Fitting a nanobody to 6-carboxy-5,6,7,8-tetrahydropterin synthase

The surface this nanobody covers on bacterial 6-carboxy-5,6,7,8-tetrahydropterin synthase has three parts: strands rich in alanine and histidine, helical segments bearing charged side chains, and loops that mix polar, aromatic and aliphatic residues.

Target sequence: MKTSITKICTFAAAHSLPNHQGRCRNLHGHTYTLEVTVEGAIREDGPAAGMVLDFADLEQAIEDLVLSRLDHSYLNEVLEVVPTAEAIAGWVFTVLRQRGLPVTRVRLWESPTSHADVTE

Starting nanobody sequence: QLQLVESGGGLVQPGGSLRLSCEASGFTFTRGAMYWYRQAPGKQRELVAFIIYSGGANYADSVKGRFTISRDNAKNTVYLQMNSLRPEDTAIYYCAKIYEENGEFEIYWGKGTPVTVSS

Modelled complex:
Amino acid sequence: MKTSITKICTFAAAHSLPNHQGRCRNLHGHTYTLEVTVEGAIREDGPAAGMVLDFADLEQAIEDLVLSRLDHSYLNEVLEVVPTAEAIAGWVFTVLRQRGLPVTRVRLWESPTSHADVTE
Amino acid sequence: QLQLVESGGGLVQPGGSLRLSCEASGFTFTRGAMYWYRQAPGKQRELVAFIIYSGGANYADSVKGRFTISRDNAKNTVYLQMNSLRPEDTAIYYCAKIYEENGEFEIYWGKGTPVTVSS
């Protein structure tokens, strides 16, 4: 049996897509919805017994490592690549994995109907 | 009302130092990157440095190693320490922030603080 938990949060940021034909070439932004999924064994003891990871700890990691960098920012200056939904999600996945979180999926919504997924 | 107020500019000799401040006021200011831009006479406004809420900083190549950006989130204030100043650093320095409201993005500019580096 595989067990996972997901934390959902939002942030607002601006970007431009310089190679795009149309409105996306200019500065614009989105309220993004970010979903972060971690998988792991259910802990048997300690303060997080019965959990894959404490939701508060996952939320704090997302705050410290992701939202502190992306929220209310110009993503073209924060990221090394053109900040498409795919690239932003990939960046989030990489940052959280590098800090040792067992992230298996990042889903980033740039609108209520459009999202990008990055998986292991 | 949202305002960004820069201070600390002035006249300084080449090799000298100045510390600029930018205080945000008139709203609750909790997150986001803060930016320093400059505009020399007859030039386009250019990015100098920015700092994200957690303290990560980025610099234009022309100022790396000489300028340091920092922020005090409790005071809604960002600083630019400018060392080893050169005549080409002469410009009006602007603090900026991207602000989102009702789905619209705007760049809020401060009024600017002039810096002159001359002998």

Every structure and binding effect described here is computed, and none is measured. Residues are numbered sequentially along each chain, without an antibody scheme. Each trial makes substitutions in the best binder so far, called the reference. The first reference is the starting design, which has no reliable predicted placement on the target.

Trial 1. Is the predicted effect of A33S on affinity enhancing, neutral or detrimental?

Result: Enhancing, and this variant becomes the reference. The binder now takes a defined position, with S33 in CDR1 grazing target R69, D71, H72, S73 and V78. A small hydroxyl group plausibly suits these mostly polar surroundings, though such light contact does not fully explain the gain.

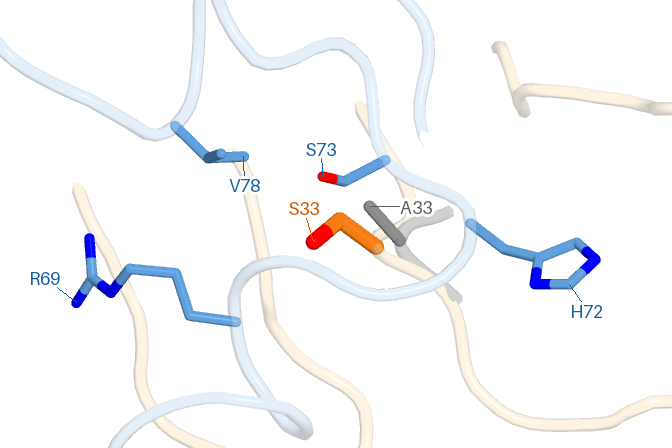
A33S is shown with the old side chain in gray, the new one in orange, and target R69, H72, S73 and V78 in blue. Here and below, any dashes link polar atoms that lie close in one sampled model; only those that persist from model to model count as bonds in the text.

Trial 2. Is R31M+S33V+F50D expected to disrupt association with the target?

Result: Yes, severely. In the reference, binder R31 forms salt bridges with target E63 and D71, and F50 in CDR2 rests against target V78. The variant gives up that positive charge, the aromatic ring and the S33 hydroxyl together, and cannot be placed reliably. No single substitution can be blamed.

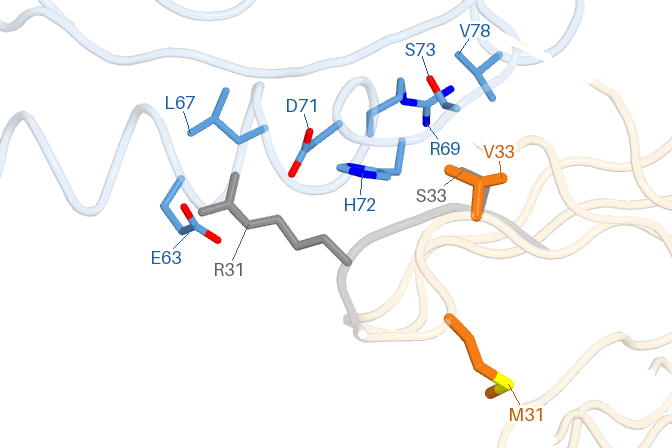
R31M+S33V is overlaid on the reference pose near target E63, L67, D71 and H72.

Trial 3. Is the binder predicted to be worse than the reference after R31Y+Y35L+F105W?

Result: Yes, far worse, with no dependable pose. Besides removing the charge of R31, the substitutions remove binder Y35's hydrogen bond to the backbone of target Y74. They also enlarge F105, the CDR3 ring lying across target A12 to A14 and H28 to H30. Any of these could contribute.

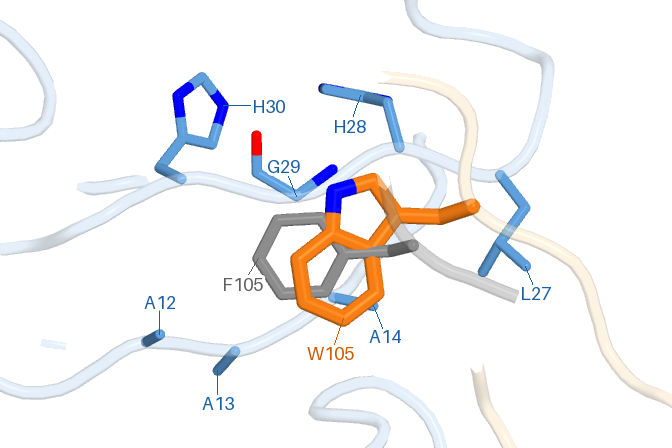
F105W is shown against target A12 to A14 and L27 to H30.

Trial 4. How should I107F be classed for modelled affinity: enhancing, neutral or detrimental?

Result: Enhancing, so the reference now carries A33S+I107F. Both side chains at this CDR3 position touch target L27 and Y74, but a flat ring probably covers the leucine and tyrosine better. Elsewhere, binder S33 gains a backbone-to-backbone hydrogen bond with target H72.

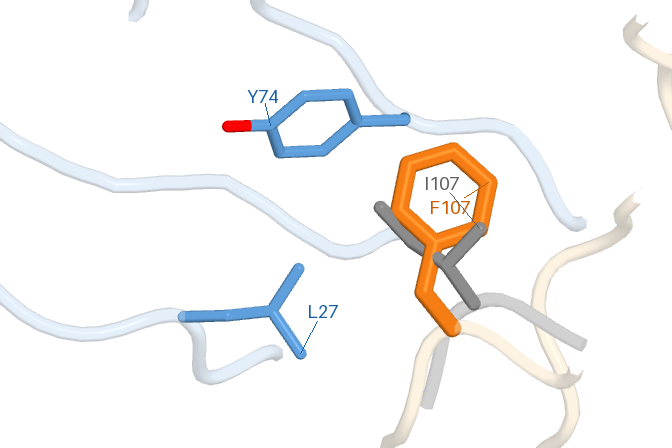
I107F is shown beside target L27 and Y74.

Trial 5. Does F105Y disrupt the predicted association?

Result: Yes, it weakens it. The tyrosine keeps the contacts with target A12, A13, A14, G29 and H30, and even adds a hydrogen bond to the H30 backbone. Stripping water from the hydroxyl may cost more than that bond repays.

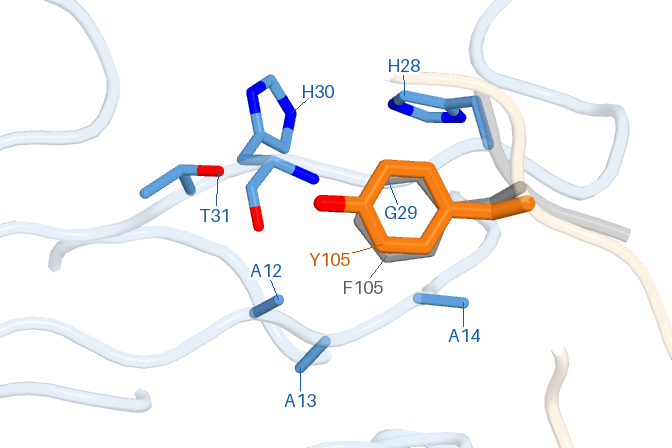
F105Y is shown with target A12 to A14 and H28 to T31.

Trial 6. Should we expect a worse binder after I98Y+F105Y+F107M?

Result: Yes, a much worse one, with no settled placement. In the reference, I98 in CDR3 nestles among target A14, H72, S73 and Y74. Tyrosine may crowd that space, while methionine replaces the ring against target L27 and Y74. F105Y is already unfavorable alone, and the separate shares are unknown.

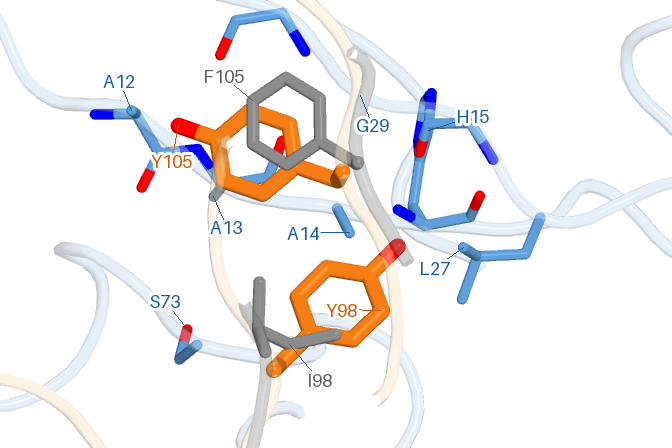
I98Y+F105Y is overlaid on the reference pose near target A12 to H15, L27 to H30 and S73.

Trial 7. Is F29H enhancing, neutral or detrimental for computed affinity?

Result: Neutral, so the reference keeps F29. This CDR1 phenylalanine has no consistent target contact, whereas histidine leans on target H72. Binder S33 trades its backbone bond with H72 for a hydrogen bond to target S73, and binder Y35 gains contact with target Y74. The gains and the loss seem to cancel.

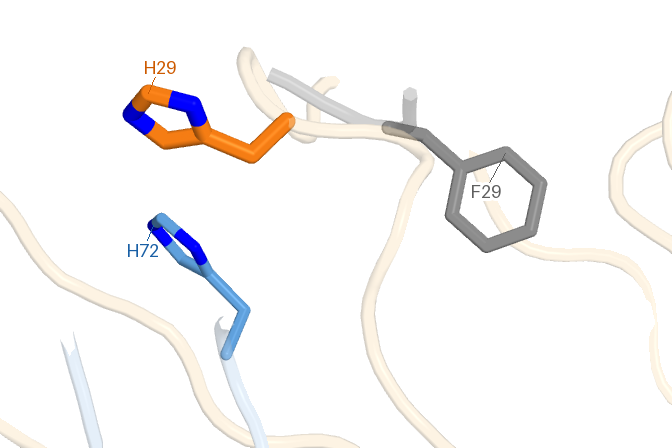
F29H is shown next to target H72.

Trial 8. Is S54R predicted to disrupt the binder's hold on the target?

Result: Yes, drastically. S54 in CDR2 only brushes target S68, yet with arginine no convincing complex emerges. Although target E63 and D64 offer opposite charges nearby, the long side chain may not fit so close to the helix.

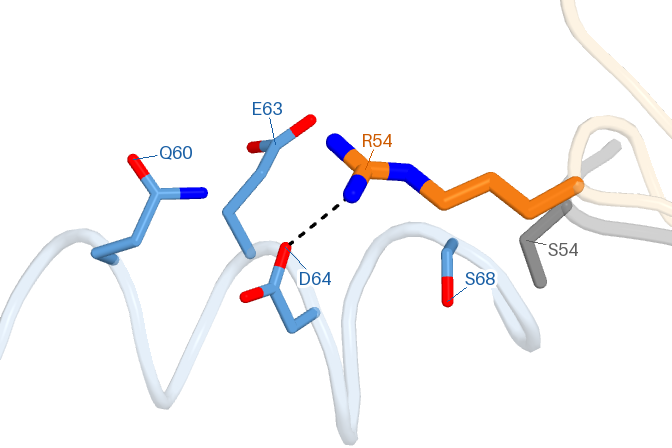
S54R is shown with target Q60, E63, D64 and S68.

Trial 9. Does R31H+F105W+F107L make a worse predicted binder than the reference?

Result: Yes, it is worse, though it stays docked. Binder H31 touches target H72 but lacks the salt bridges to target E63 and D71. W105 exchanges target H30 for H28, and L107 keeps target Y74 but loses L27. Each loss is a plausible contributor.

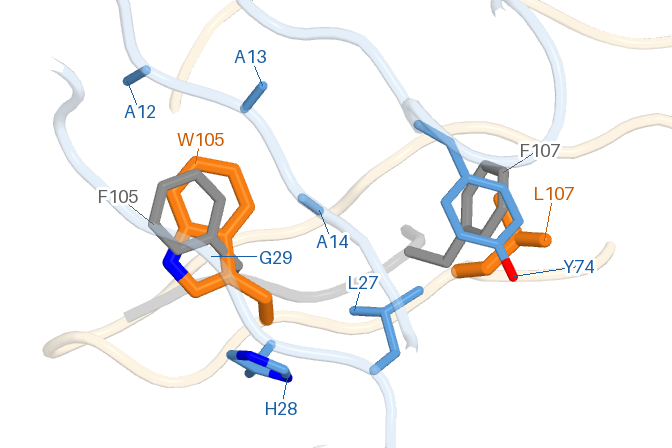
F105W+F107L is shown with target A12 to A14, L27 to G29 and Y74.

Trial 10. Which describes the modelled effect of I98F on affinity: enhancing, neutral or detrimental?

Result: Strongly detrimental. Isoleucine fits between target A14 and the H72 to Y74 loop, while the phenylalanine variant finds no clear binding position. Both residues are hydrophobic, so size and shape are the likely problem.

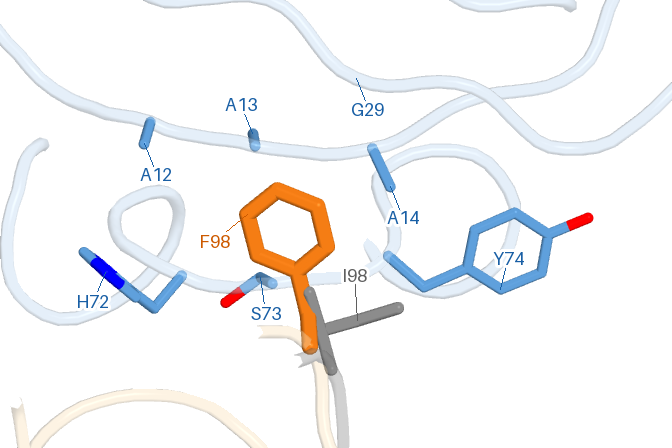
I98F is shown among target A12 to A14, G29 and H72 to Y74.

Trial 11. Does Y35F+S54H+I98Q disrupt the modelled association?

Result: Yes, so much that the pose becomes uncertain. Y35F deletes the hydroxyl that presumably bonds to the target Y74 backbone, S54H adds a ring beside target S68, and I98Q puts a polar amide where isoleucine meets target A14. Their effects cannot be separated here.

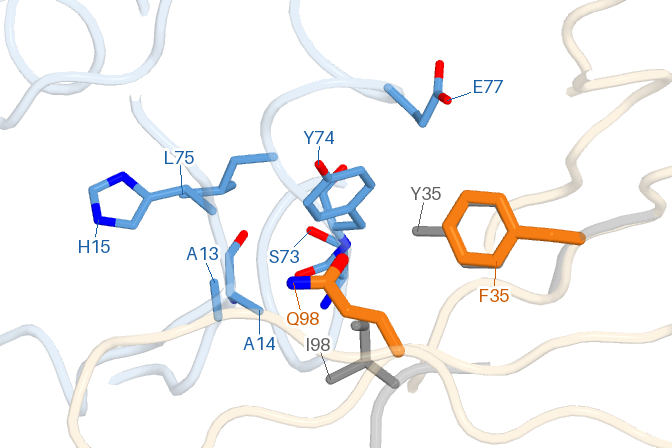
Y35F+I98Q is overlaid on the reference pose near target A14, S73, Y74 and E77.

Trial 12. Is predicted binding worse after I52T?

Result: Yes, it is worse. I52 in CDR2 lies against target S68 and R69, and the smaller, more polar threonine reaches only R69. Binder S33 gains a hydrogen bond to target S73 and F105 picks up target H28, but these apparently do not make up for thinner coverage of the helix.

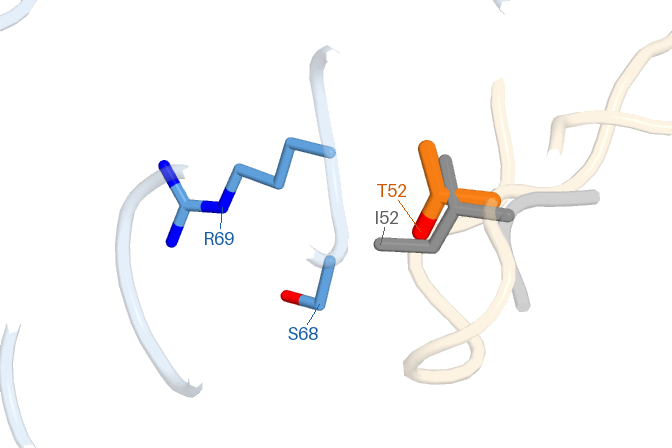
I52T is shown beside target S68 and R69.

Trial 13. Would you class F105V as enhancing, neutral or detrimental for predicted affinity?

Result: Detrimental, by a wide margin, and no trustworthy pose remains. Target A12, A13, A14 and G29 have little or no side chain, leaving a surface that a broad ring can lie on. Valine is probably too short to span it.

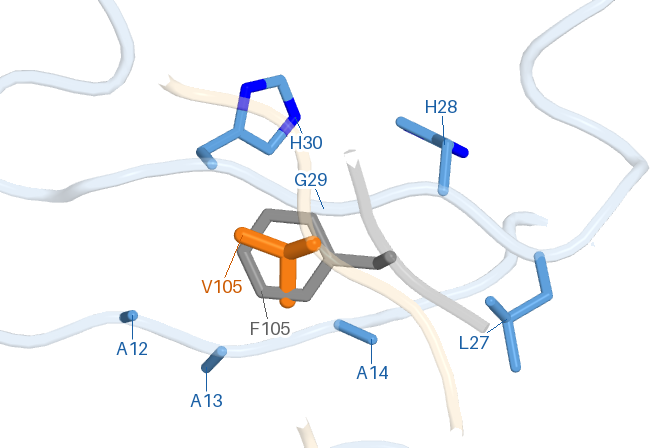
F105V is shown against target A12 to A14 and L27 to H30.

Trial 14. Is association expected to suffer with F50S?

Result: Yes, it weakens. Binder F50 presses against target E77 and V78, whereas serine makes no lasting target contact. The complex holds its pose and binder F105 adds target H28, but the lost packing likely matters more.

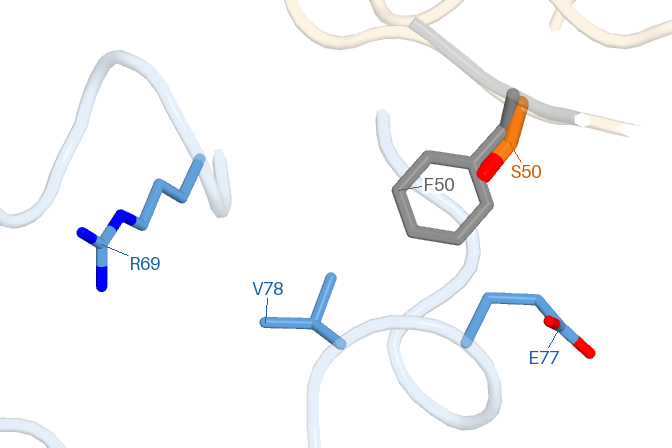
F50S is shown with target R69, E77 and V78.

Trial 15. Does I52V leave the binder worse than the reference in the predictions?

Result: Yes, it does. Like threonine, valine keeps target R69 and loses S68, and new contacts from binder F29 to target H72 and from binder S33 to target S73 do not rescue it. Because valine is nonpolar, the two trials together point to lost reach more than to polarity.

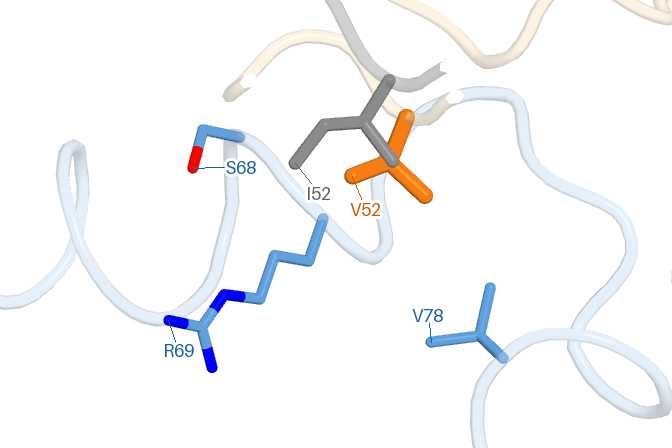
I52V is shown with target S68, R69 and V78.

Trial 16. Is the computed effect of S33A+N102S+F107I on affinity enhancing, neutral or detrimental?

Result: Heavily detrimental. This undoes both accepted substitutions, the serine by target H72 and the ring on target L27 and Y74. Binder N102 in CDR3 has no regular target partner. The variant is simply the starting design plus N102S and likewise lacks a reliable placement, so the reversions are probably explanation enough.

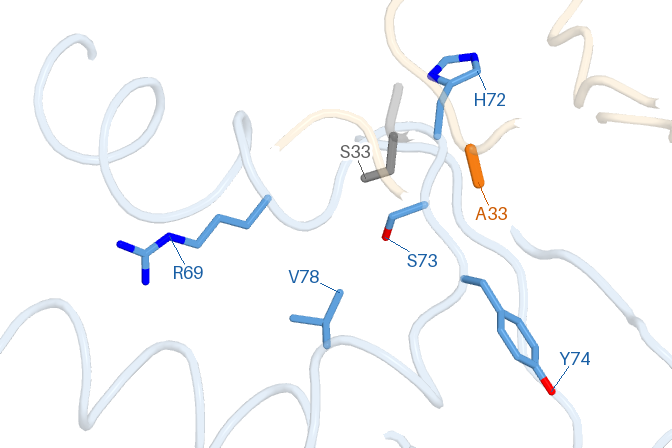
S33A is shown with target R69, H72 to Y74 and V78.

Trial 17. Is Y35Q+F50K+G103A predicted to disrupt association?

Result: Yes, badly, leaving no well-defined complex. The binder loses aromatic rings that meet target E77 and V78, and lysine evidently does not compensate despite the acidic E77. G103 makes no sustained target contact, though alanine could restrict the shape of CDR3. The trial isolates none of these.

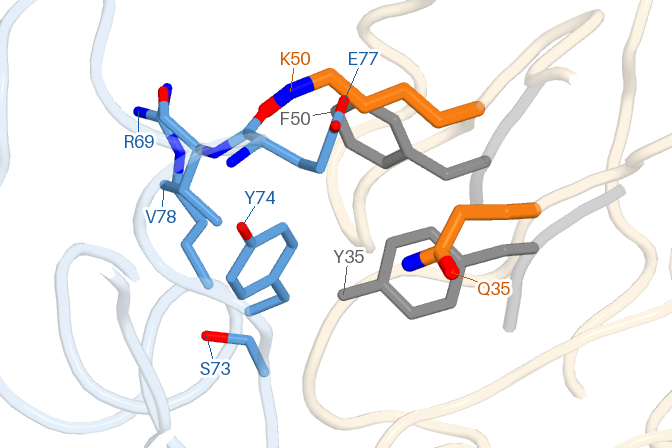
Y35Q+F50K is shown with target R69, S73, Y74, E77 and V78.

Trial 18. Is the modelled binder worse after Y35H?

Result: Yes, far worse, and its position is no longer clear. Binder Y35 hydrogen-bonds to the target Y74 backbone and rests on target E77. Histidine is also aromatic and can form hydrogen bonds, but it is shorter and probably cannot bridge the same distance.

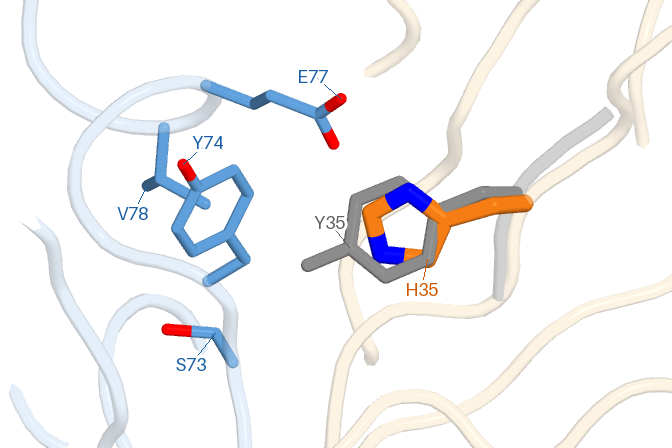
Y35H is shown with target S73, Y74, E77 and V78.

Trial 19. Is M34R+I52Y+S54N enhancing, neutral or detrimental for predicted affinity?

Result: Strongly enhancing, and it becomes the reference. Where serine only skims target S68, binder N54 sits against it and hydrogen-bonds to both S68 and the target D64 backbone. Y52 keeps target R69 and exchanges S68 for V78. Binder position 34 has no consistent target contact before or after.

Elsewhere, binder F29 settles on target D71 and H72, and S33 bonds to target S73. Binder R31 loses its salt bridge to target D71, Y35 its contact with target E77, and F50 its contact with target V78. A better CDR2 grip on the helices is a reasonable explanation, but no single substitution can take the credit.

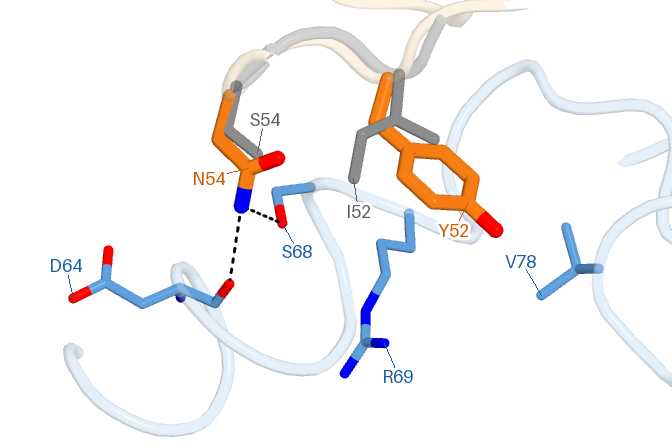
I52Y+S54N is shown with target D64, S68, R69 and V78.

The best design overall is this last reference, carrying A33S+M34R+I52Y+S54N+I107F. Its interface is modelled with confidence, and it is predicted to bind far better than the start.

Final sequence: QLQLVESGGGLVQPGGSLRLSCEASGFTFTRGSRYWYRQAPGKQRELVAFIYYNGGANYADSVKGRFTISRDNAKNTVYLQMNSLRPEDTAIYYCAKIYEENGEFEFYWGKGTPVTVSS

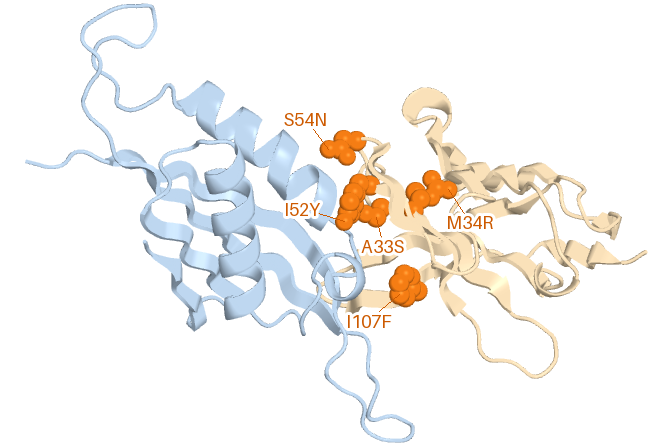
The final complex is shown with the target in pale blue, the binder in pale orange, and side chains that differ from the start as orange spheres.

What, then, does this target want from a binder? Over the strands and neighboring loops, the predictions favor closely fitted hydrophobic residues in CDR3: F105 on the target's alanine and glycine patch, F107 against target L27 and Y74, and I98 between target A14 and the H72 to Y74 loop. Along that loop they favor well-placed hydrogen bonds, from a small S33 to target H72 and S73 and from a long Y35 to the target Y74 backbone. Binder F29 also touches the loop, though histidine serves about equally where tried.

On the helices, the predictions favor an aromatic F50, which joins framework L47 against target E77. They also favor a large Y52 on target R69 and V78 with a compact amide, N54, at target D64 and S68, a pair tested only together and alongside R34.

They argue against shortening binder positions 35, 50, 52 or 105, and against phenylalanine at 98, arginine at 54 or an added hydroxyl at 105. On this surface, an extra hydrogen bond or a larger side chain appears to help only where it fits.